# Side-chain swaps in a minibinder against a bacterial NRDE family protein

This site on a bacterial NRDE family protein posed a problem of mixed chemistry. Much of it is built from loops, where methionines and other hydrophobic residues lie among acidic and basic side chains. A binder covering such a surface displaces water from greasy and charged groups alike, and has to balance the gain against the cost.

Target sequence: MCSIVILRQSDNEWPLIIGANRDEMASRKCLPPGRHWEDRPHVFAGKDLEAGGTWLGINTEGLVVAIMNRMDTLGPMEDKRSRGELVLEALDHADASESLNALIEIEKDSYRGFNMFIGDNLNAYWIKSDESSSFIEYFNIPDGLSMITAYDRNDISSGRIKNYLSKFSLATTPEPSKDEWQDWETLLGSTYCHNNEPLSAMCVKTDIGFQTVSSCLIAVPGFQPNRGSKKPVFRYANGSPDIHSFEELEI

Starting minibinder, 87 residues: MSLEEVKKKMQKFIEEEKKLNGKKMSEKKKDSMLKFLIDFVDSIYKGDDPEEVYKNEKEFFDALKEAGKQSPTLKFIYYILQRKDWD

A model of the two together, with the target as the first chain:
Amino acid sequence: MCSIVILRQSDNEWPLIIGANRDEMASRKCLPPGRHWEDRPHVFAGKDLEAGGTWLGINTEGLVVAIMNRMDTLGPMEDKRSRGELVLEALDHADASESLNALIEIEKDSYRGFNMFIGDNLNAYWIKSDESSSFIEYFNIPDGLSMITAYDRNDISSGRIKNYLSKFSLATTPEPSKDEWQDWETLLGSTYCHNNEPLSAMCVKTDIGFQTVSSCLIAVPGFQPNRGSKKPVFRYANGSPDIHSFEELEI
Amino acid sequence: MSLEEVKKKMQKFIEEEKKLNGKKMSEKKKDSMLKFLIDFVDSIYKGDDPEEVYKNEKEFFDALKEAGKQSPTLKFIYYILQRKDWD
Repeated sequence: MCSIVILRQSDNEWPLIIGANRDEMASRKCLPPGRHWEDRPHVFAGKDLEAGGTWLGINTEGLVVAIMNRMDTLGPMEDKRSRGELVLEALDHADASESLNALIEIEKDSYRGFNMFIGDNLNAYWIKSDESSSFIEYFNIPDGLSMITAYDRNDISSGRIKNYLSKFSLATTPEPSKDEWQDWETLLGSTYCHNNEPLSAMCVKTDIGFQTVSSCLIAVPGFQPNRGSKKPVFRYANGSPDIHSFEELEI
Repeated sequence: MSLEEVKKKMQKFIEEEKKLNGKKMSEKKKDSMLKFLIDFVDSIYKGDDPEEVYKNEKEFFDALKEAGKQSPTLKFIYYILQRKDWD
């Protein structure tokens, strides 16, 4: 499962910047981001070795997709498919609008409730599948800062959003062209929590095997038709981001 | 195992945690309870009837949420189980 911090800045050379932490049982086996599906050479993502899908990825067109569970989503359950396959399905499209149109047509009842982020350098969407609804909702993500966890976008019912949305808003925005990421990397690695609620930290620490197991930063560049097109930047902490450094990966 | 047996185990856990009077429950005992509850939820999801799976899931999570009002550890486990990938 993923929590995601999203910055949209439409007039910037980097219109989309993402920070994402994966919280999971430390025993759940995975591979770090890479090319792990022979039939999907366009997908760069970590691989969940138990279900075979992913929680977050980027494709060769600069499309970023992430999925998260929803809190308190109860409803009819059938043989459920892995939600990680939905990330792969979404990444099979050229841009965010095309991917959105495909994802709102899925068989909703085959999956548990989820939040999905779909974004590129032009558009960004939050998809909400609530088990109490008969259809999938979607919303534009506005310019500026957003956080999505197991709740609605920017919902302070999430202790993580309540504690950190304002801290991210005051932080120095990453500048990928200058290799400047420090404030966001520090916040993604922050174990600070209120009222002894460890799950309200960005970097979750527990003594029972549930924790933040990895973190990433993604920046997607604006379109540059004739010259100087930058490539997306993918930085990854292969472990808890409070003590593991982020290193740039080659997509 | 039935939900009533699970509720009894949670109630015993609550009583043991209260006797610690603010001291932390051992890491091993918290991990054992988490693993026990994971195994029970896994058994719910193996059910063949979607309506029974939905009912059993709701009853379990309602019971765990209620137990979490009396136990910081069970409250914490409630939120872990909501975040854990069950796929």

All structures and binding outcomes here were computed, not measured. Each round was compared with the best design so far, called the reference.

## Round 1: Arg83→Trp + Asp87→Gln

Binder Arg83, at the end of helix 4, lay against target Met1, Leu199 and Phe210. Asp87, in the binder's tail, formed a salt bridge with the target's own Arg83.

The modelled interaction became far weaker, and the pair was dropped. No reliable bound arrangement emerged, so neither swap could be singled out.

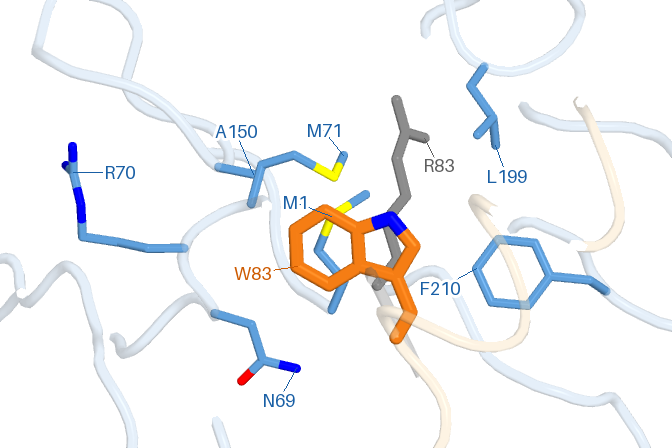
Arg83→Trp, with the old side chain in gray, the new one in orange, and target residues including Met1, Leu199 and Phe210 in blue. Only one of the repeated predictions is pictured each time, with dashes for its possible hydrogen bonds; the text counts only contacts that most of the models share.

## Round 2: Trp86→Gln

Trp86, in the binder's tail, had no consistent contact with the target.

Replacing it weakened the modelled interaction greatly and left the binder's placement uncertain. The contacts do not explain this, though the large ring may have helped to shape the tail.

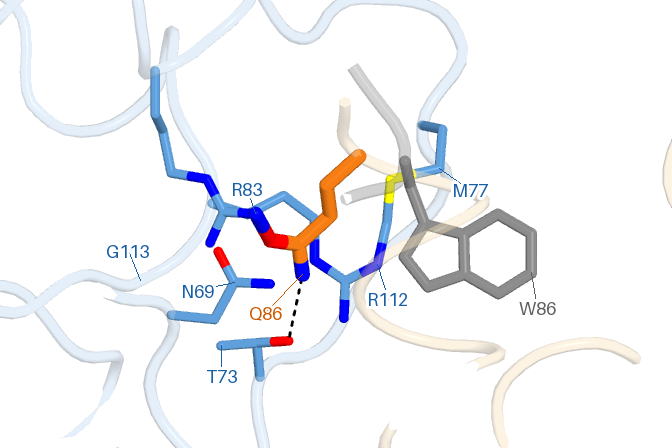
Trp86→Gln, with target Asn69, Met77 and Arg112.

## Round 3: Trp86→Tyr + Asp87→Glu

Binder Trp86 lacked a steady partner, while its neighbour Asp87 touched target Arg28, Ser82 and Arg83.

The result was a much weaker modelled interaction, so the starting design remained the reference. Again the complex could not be predicted with confidence: keeping an aromatic ring and an acid was not enough.

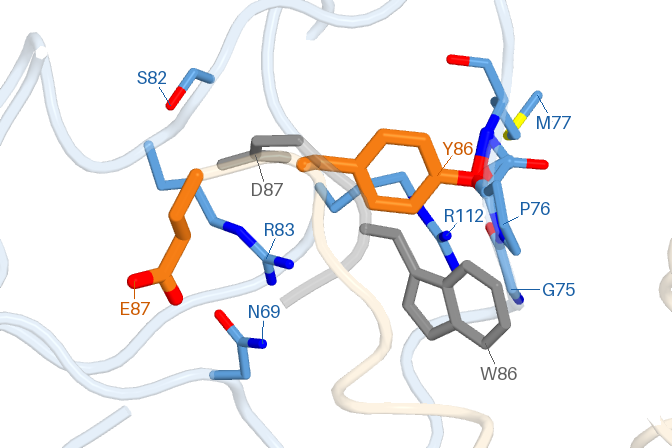
Trp86→Tyr + Asp87→Glu, with target Met77, Ser82 and Arg83.

## Round 4: Ile80→Val + Arg83→Leu

On binder helix 4, Ile80 rested on target Ile208 and Phe210. Binder Arg83 also reached Phe210, with its positive charge close to target Arg160.

The modelled interaction grew far stronger, and this variant became the reference. Val80 kept the Phe210 contact, and Leu83 settled against target Met71 and Phe210, preserving a backbone hydrogen bond to Asn69. In the tail, Asp85 gained a hydrogen bond to target Asn69, and Asp87 traded its salt bridge with target Arg83 for one with Arg28. Leucine plausibly suited the hydrophobic patch while removing a repulsion, but the swaps were not tested separately.

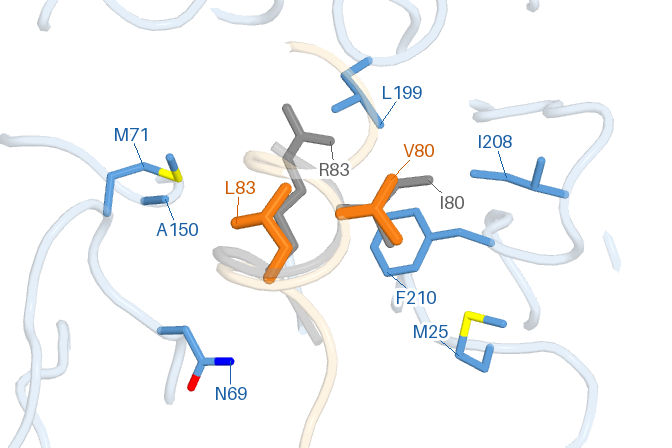
Ile80→Val + Arg83→Leu, with target Met71, Ile208 and Phe210.

## Round 5: Tyr45→Arg + Phe76→Leu

Tyr45, on binder helix 2, hydrogen-bonded to target Arg112. Phe76, on helix 4, covered target Leu199, Thr206 and Ile208.

Together the swaps strengthened the modelled interaction, and both were carried forward. Leu76 kept the same partners, while Arg45 only grazed target Gly75. Binder Lys75 gained a salt bridge with target Glu197, and binder Val80 reached target Ile208. The smaller leucine may have let helix 4 seat more closely, although Arg45 could also have contributed.

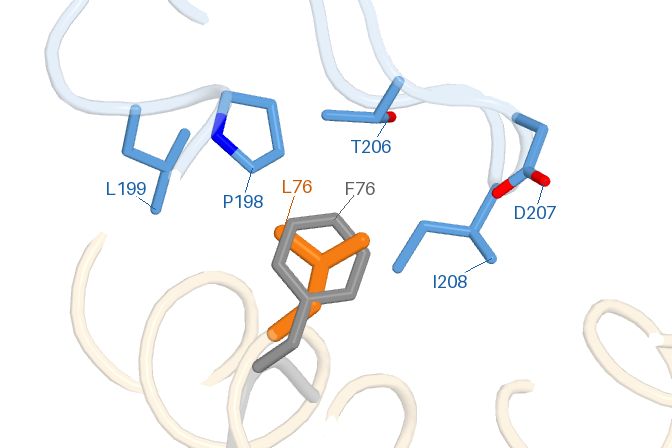
Phe76→Leu, with target Leu199, Thr206 and Ile208.

## Round 6: Met10→Phe + Tyr79→Leu

Met10, on binder helix 1, made no regular target contact. Tyr79, on helix 4, leaned on target Met71 and Leu199.

The modelled interaction stayed about the same, and the reference was kept. Phe10 found no partner, and Leu79 held Leu199 but not Met71, suggesting that the ring at 79 was dispensable.

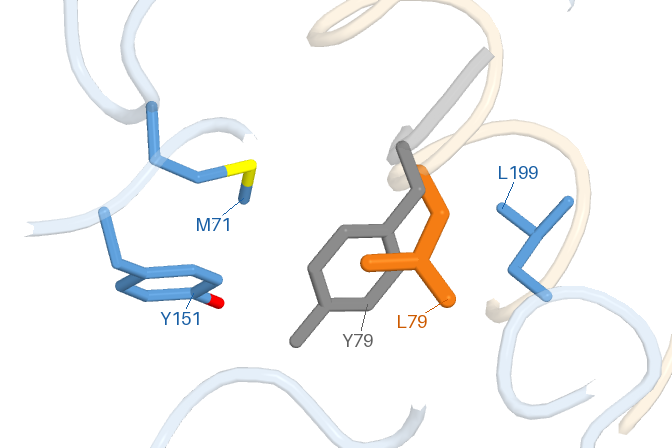
Tyr79→Leu, with target Met71, Tyr151 and Leu199.

## Round 7: Gln11→Lys

Gln11, also on binder helix 1, had no lasting contact with the target.

This swap left the modelled interaction essentially unchanged and was not retained. Lys11 likewise stayed off the interface, where its charge presumably mattered little.

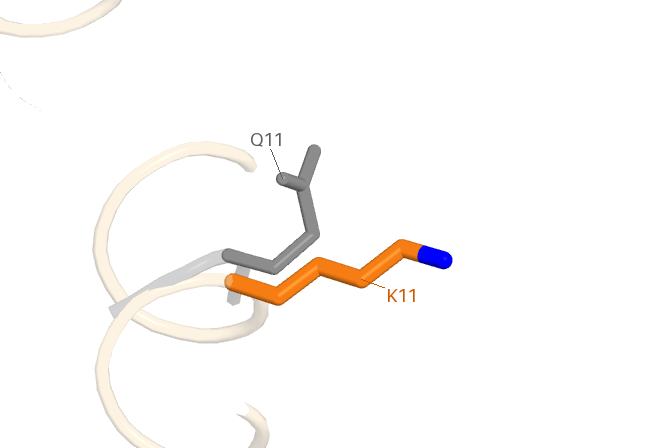
Gln11→Lys, with no target residue near enough to draw.

## Round 8: Leu76→His + Asp87→Tyr

Binder Leu76 sat against target Leu199, Thr206 and Ile208, and the tail's Asp87 paired with target Arg28.

A weaker modelled interaction followed, and neither swap was kept. His76 touched target Pro198 in place of Leu199. Tyr87 spread over target Met77, Lys80, Arg81 and Ser82, but held Arg28 only through a backbone hydrogen bond. The lost salt bridge, a polar ring on a hydrophobic patch, or both could account for the decline.

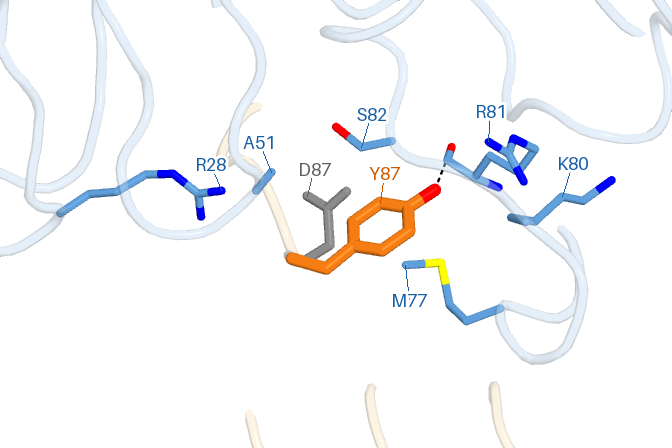
Asp87→Tyr, with target Arg28, Met77, Lys80, Arg81 and Ser82.

## Round 9: Glu27→Ser

Glu27, on binder helix 2, pressed against target Asp207, bringing negative charges together.

With serine there, the modelled interaction got stronger, giving a new reference. Ser27 scarcely reached Asp207, so relief of repulsion is a likely reason. Farther away, binder Arg45 gained a backbone hydrogen bond with target Met77, while binder Tyr78 lost its hydrogen bond to target Asp72.

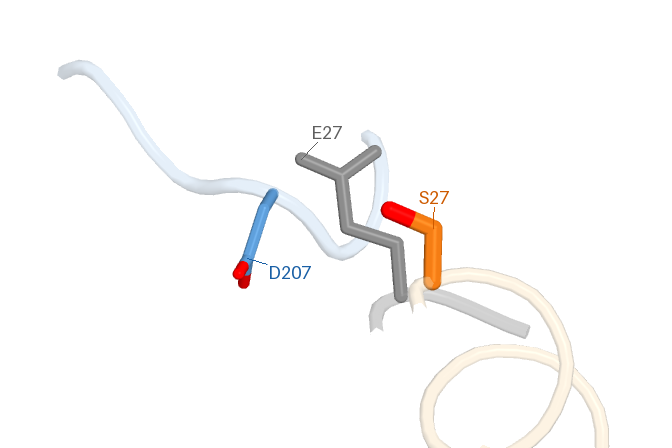
Glu27→Ser, with target Asp207.

## Round 10: Leu34→Met + Asp85→Lys

Leu34, on binder helix 2, touched target Ile208. The tail's Asp85 lay against target Arg28 and hydrogen-bonded to Asn69, close to the target acids Glu24 and Asp48.

The modelled interaction weakened, and the reference stood. Met34 added a contact with target Met25, while Lys85 lay along Glu24 and Arg28 without the Asn69 bond. A positive charge near acids looks attractive, but losing that hydrogen bond may have outweighed any benefit.

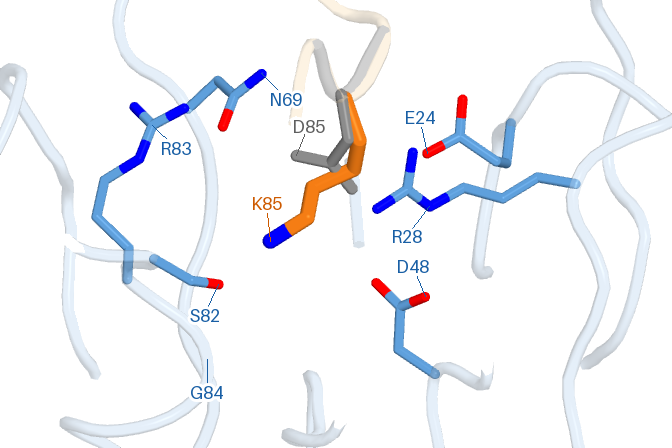
Asp85→Lys, with target Glu24, Arg28, Asp48 and Asn69.

## Round 11: Lys30→Glu + Lys75→Tyr

Both binder lysines formed salt bridges: Lys30 on helix 2 with target Asp207, and Lys75 on helix 4 with target Glu197.

Little changed in the strength of the modelled interaction, and the lysines stayed. Glu30 still touched target Ile208 despite facing Asp207, and Tyr75 hydrogen-bonded to Glu197. These bridges may have been worth little, as is common where water competes. The result also cautions against explaining round 9 by charge alone.

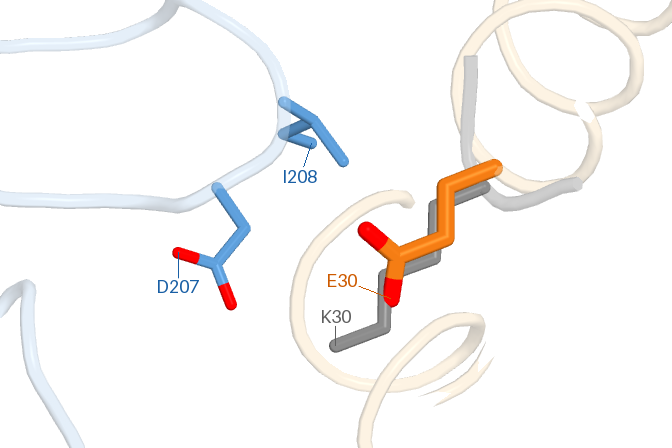
Lys30→Glu, with target Asp207 and Ile208.

## Round 12: Ile77→Val + Val80→Tyr

On binder helix 4, Ile77 just brushed target Ile208, while Val80 sat against Ile208 and Phe210.

The modelled interaction came out far weaker, and the pair was discarded. Val77 remained marginal, but Tyr80 exchanged Ile208 for target Met25, and binder Leu83 lost target Phe210. Crowding by the bulky tyrosine seems the likelier cause, though it was not isolated.

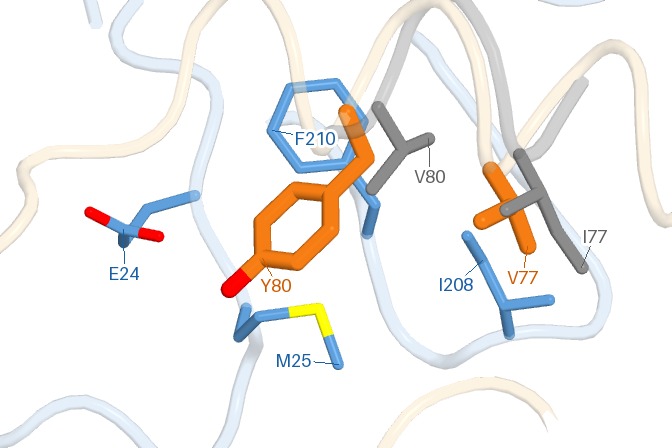
Ile77→Val + Val80→Tyr, with target Met25, Ile208 and Phe210.

## Round 13: Leu34→Phe + Phe61→Met

Binder Leu34 contacted target Ile208, and Phe61, on helix 3, lightly touched target Leu74.

The modelled interaction held roughly level, leaving the reference in place. Phe34 reached target Met25 as well as Ile208, and Met61 remained peripheral. Position 34 apparently had room for a larger hydrophobic group, with no clear benefit.

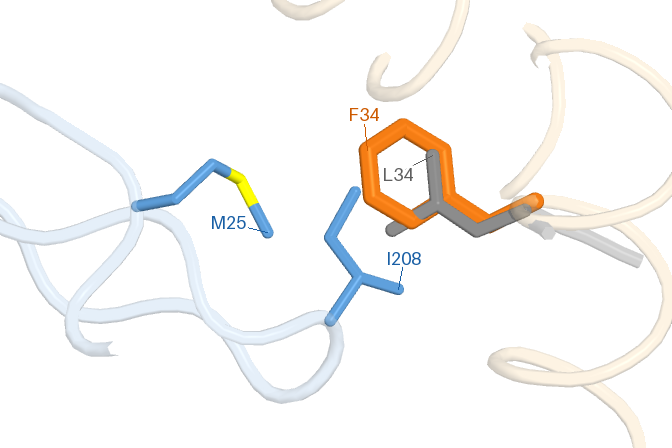
Leu34→Phe, with target Met25 and Ile208.

## Round 14: Leu34→Gln + Asp85→Lys

In the reference, Leu34 met target Ile208, and the tail's Asp85 engaged target Glu24, Arg28 and Asn69.

This pair made the modelled interaction much weaker and was set aside. Gln34 touched Ile208 and hydrogen-bonded to its backbone, while Lys85 retained only Arg28. Round 10 shared Lys85 and lost less, which suggests that position 34 preferred a hydrophobic side chain to an added hydrogen bond.

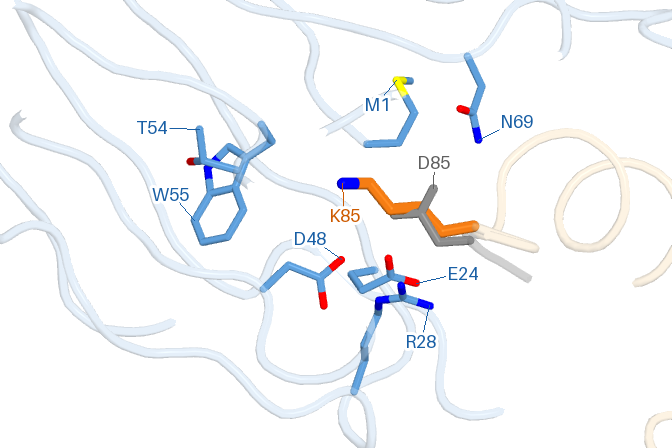
Asp85→Lys, with target Glu24, Arg28, Trp55 and Asn69.

## Round 15: Asp85→Ile

Binder Asp85 hydrogen-bonded to target Asn69 and, through its backbone, to Glu24, while resting on Arg28.

The modelled interaction weakened sharply, so aspartate stayed. Ile85 made no persistent target contact, and binder Leu83 came away from target Phe210. Together with the lysine variants, this suggests that a short, hydrogen-bonding acid anchored the tail despite the acids nearby.

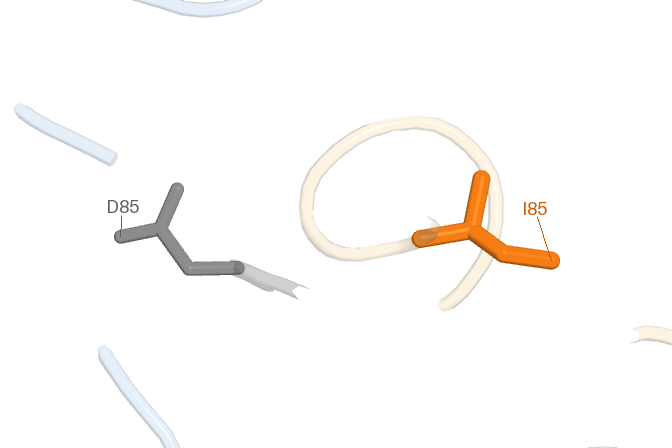
Asp85→Ile, with the old binder laid onto the new pose and no target residue close enough to draw.

## Round 16: Gly47→Asn + Tyr79→Asp

Gly47, in a binder loop, had no stable target partner. Binder Tyr79 lay on target Met71 and Leu199.

There was no appreciable change in the modelled interaction, and the swaps were not adopted. Asn47 stayed off the interface, and Asp79 still touched Met71 and Leu199. As in round 6, position 79 appeared tolerant.

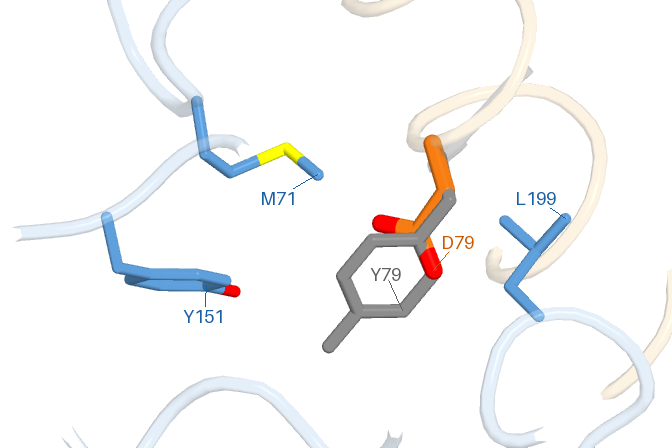
Tyr79→Asp, with target Met71, Tyr151 and Leu199.

## Round 17: Lys30→Asn + Leu34→Gln

Binder Lys30 and Leu34 both touched target Ile208, and the lysine also bridged to target Asp207.

The modelled interaction got weaker, and the reference was retained. Asn30 hydrogen-bonded to Asp207 but left Ile208, and Gln34 again bonded to the Ile208 backbone. Since position 30 had accepted a charge reversal in round 11, polarity at 34 is the more plausible cause, though both rounds involved paired swaps.

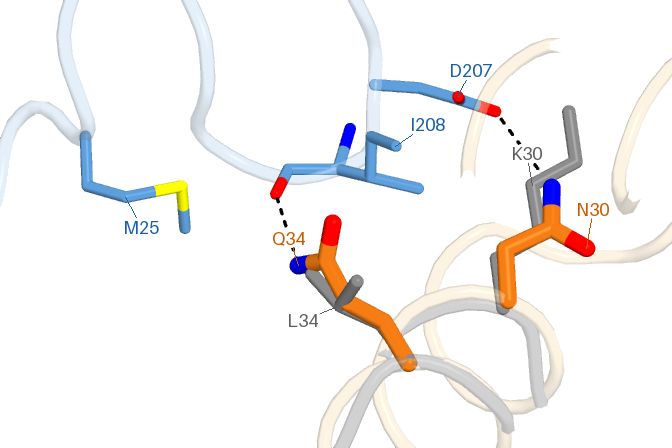
Lys30→Asn + Leu34→Gln, with target Met25, Asp207 and Ile208.

## Glu27→Ser + Tyr45→Arg + Phe76→Leu + Ile80→Val + Arg83→Leu

The best design overall was the round 9 variant, which also carried the swaps from rounds 4 and 5. Its predicted interface was confident, and its modelled interaction was far stronger than that of the start.

Final sequence: MSLEEVKKKMQKFIEEEKKLNGKKMSSKKKDSMLKFLIDFVDSIRKGDDPEEVYKNEKEFFDALKEAGKQSPTLKLIYYVLQLKDWD

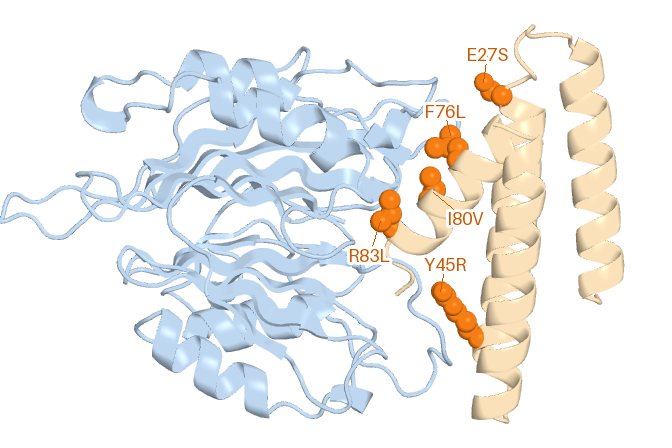
The final complex, with the target in pale blue, the binder in pale orange, and side chains that differ from the start as orange spheres.

## What this target wants from a binder

The predictions favored compact aliphatic side chains on binder helix 4, with Leu76, Val80 and Leu83 covering target Met71, Leu199, Ile208 and Phe210. On binder helix 2, they favored a hydrophobic residue at 34 against target Ile208, and a small neutral one at 27 beside target Asp207.

In the binder's tail, the preferred designs kept Asp85 for target Asn69, Asp87 for target Arg28, and Trp86 despite its lack of steady contacts. Binder positions 10, 11, 47, 61, 75 and 79 appeared more forgiving.

The clearest swaps to avoid, each tested alone, were Trp86→Gln and Asp85→Ile. On the less direct evidence of paired swaps, the predictions also disfavored bulky aromatics at 80 or 83, histidine at 76, glutamine at 34 and lysine at 85.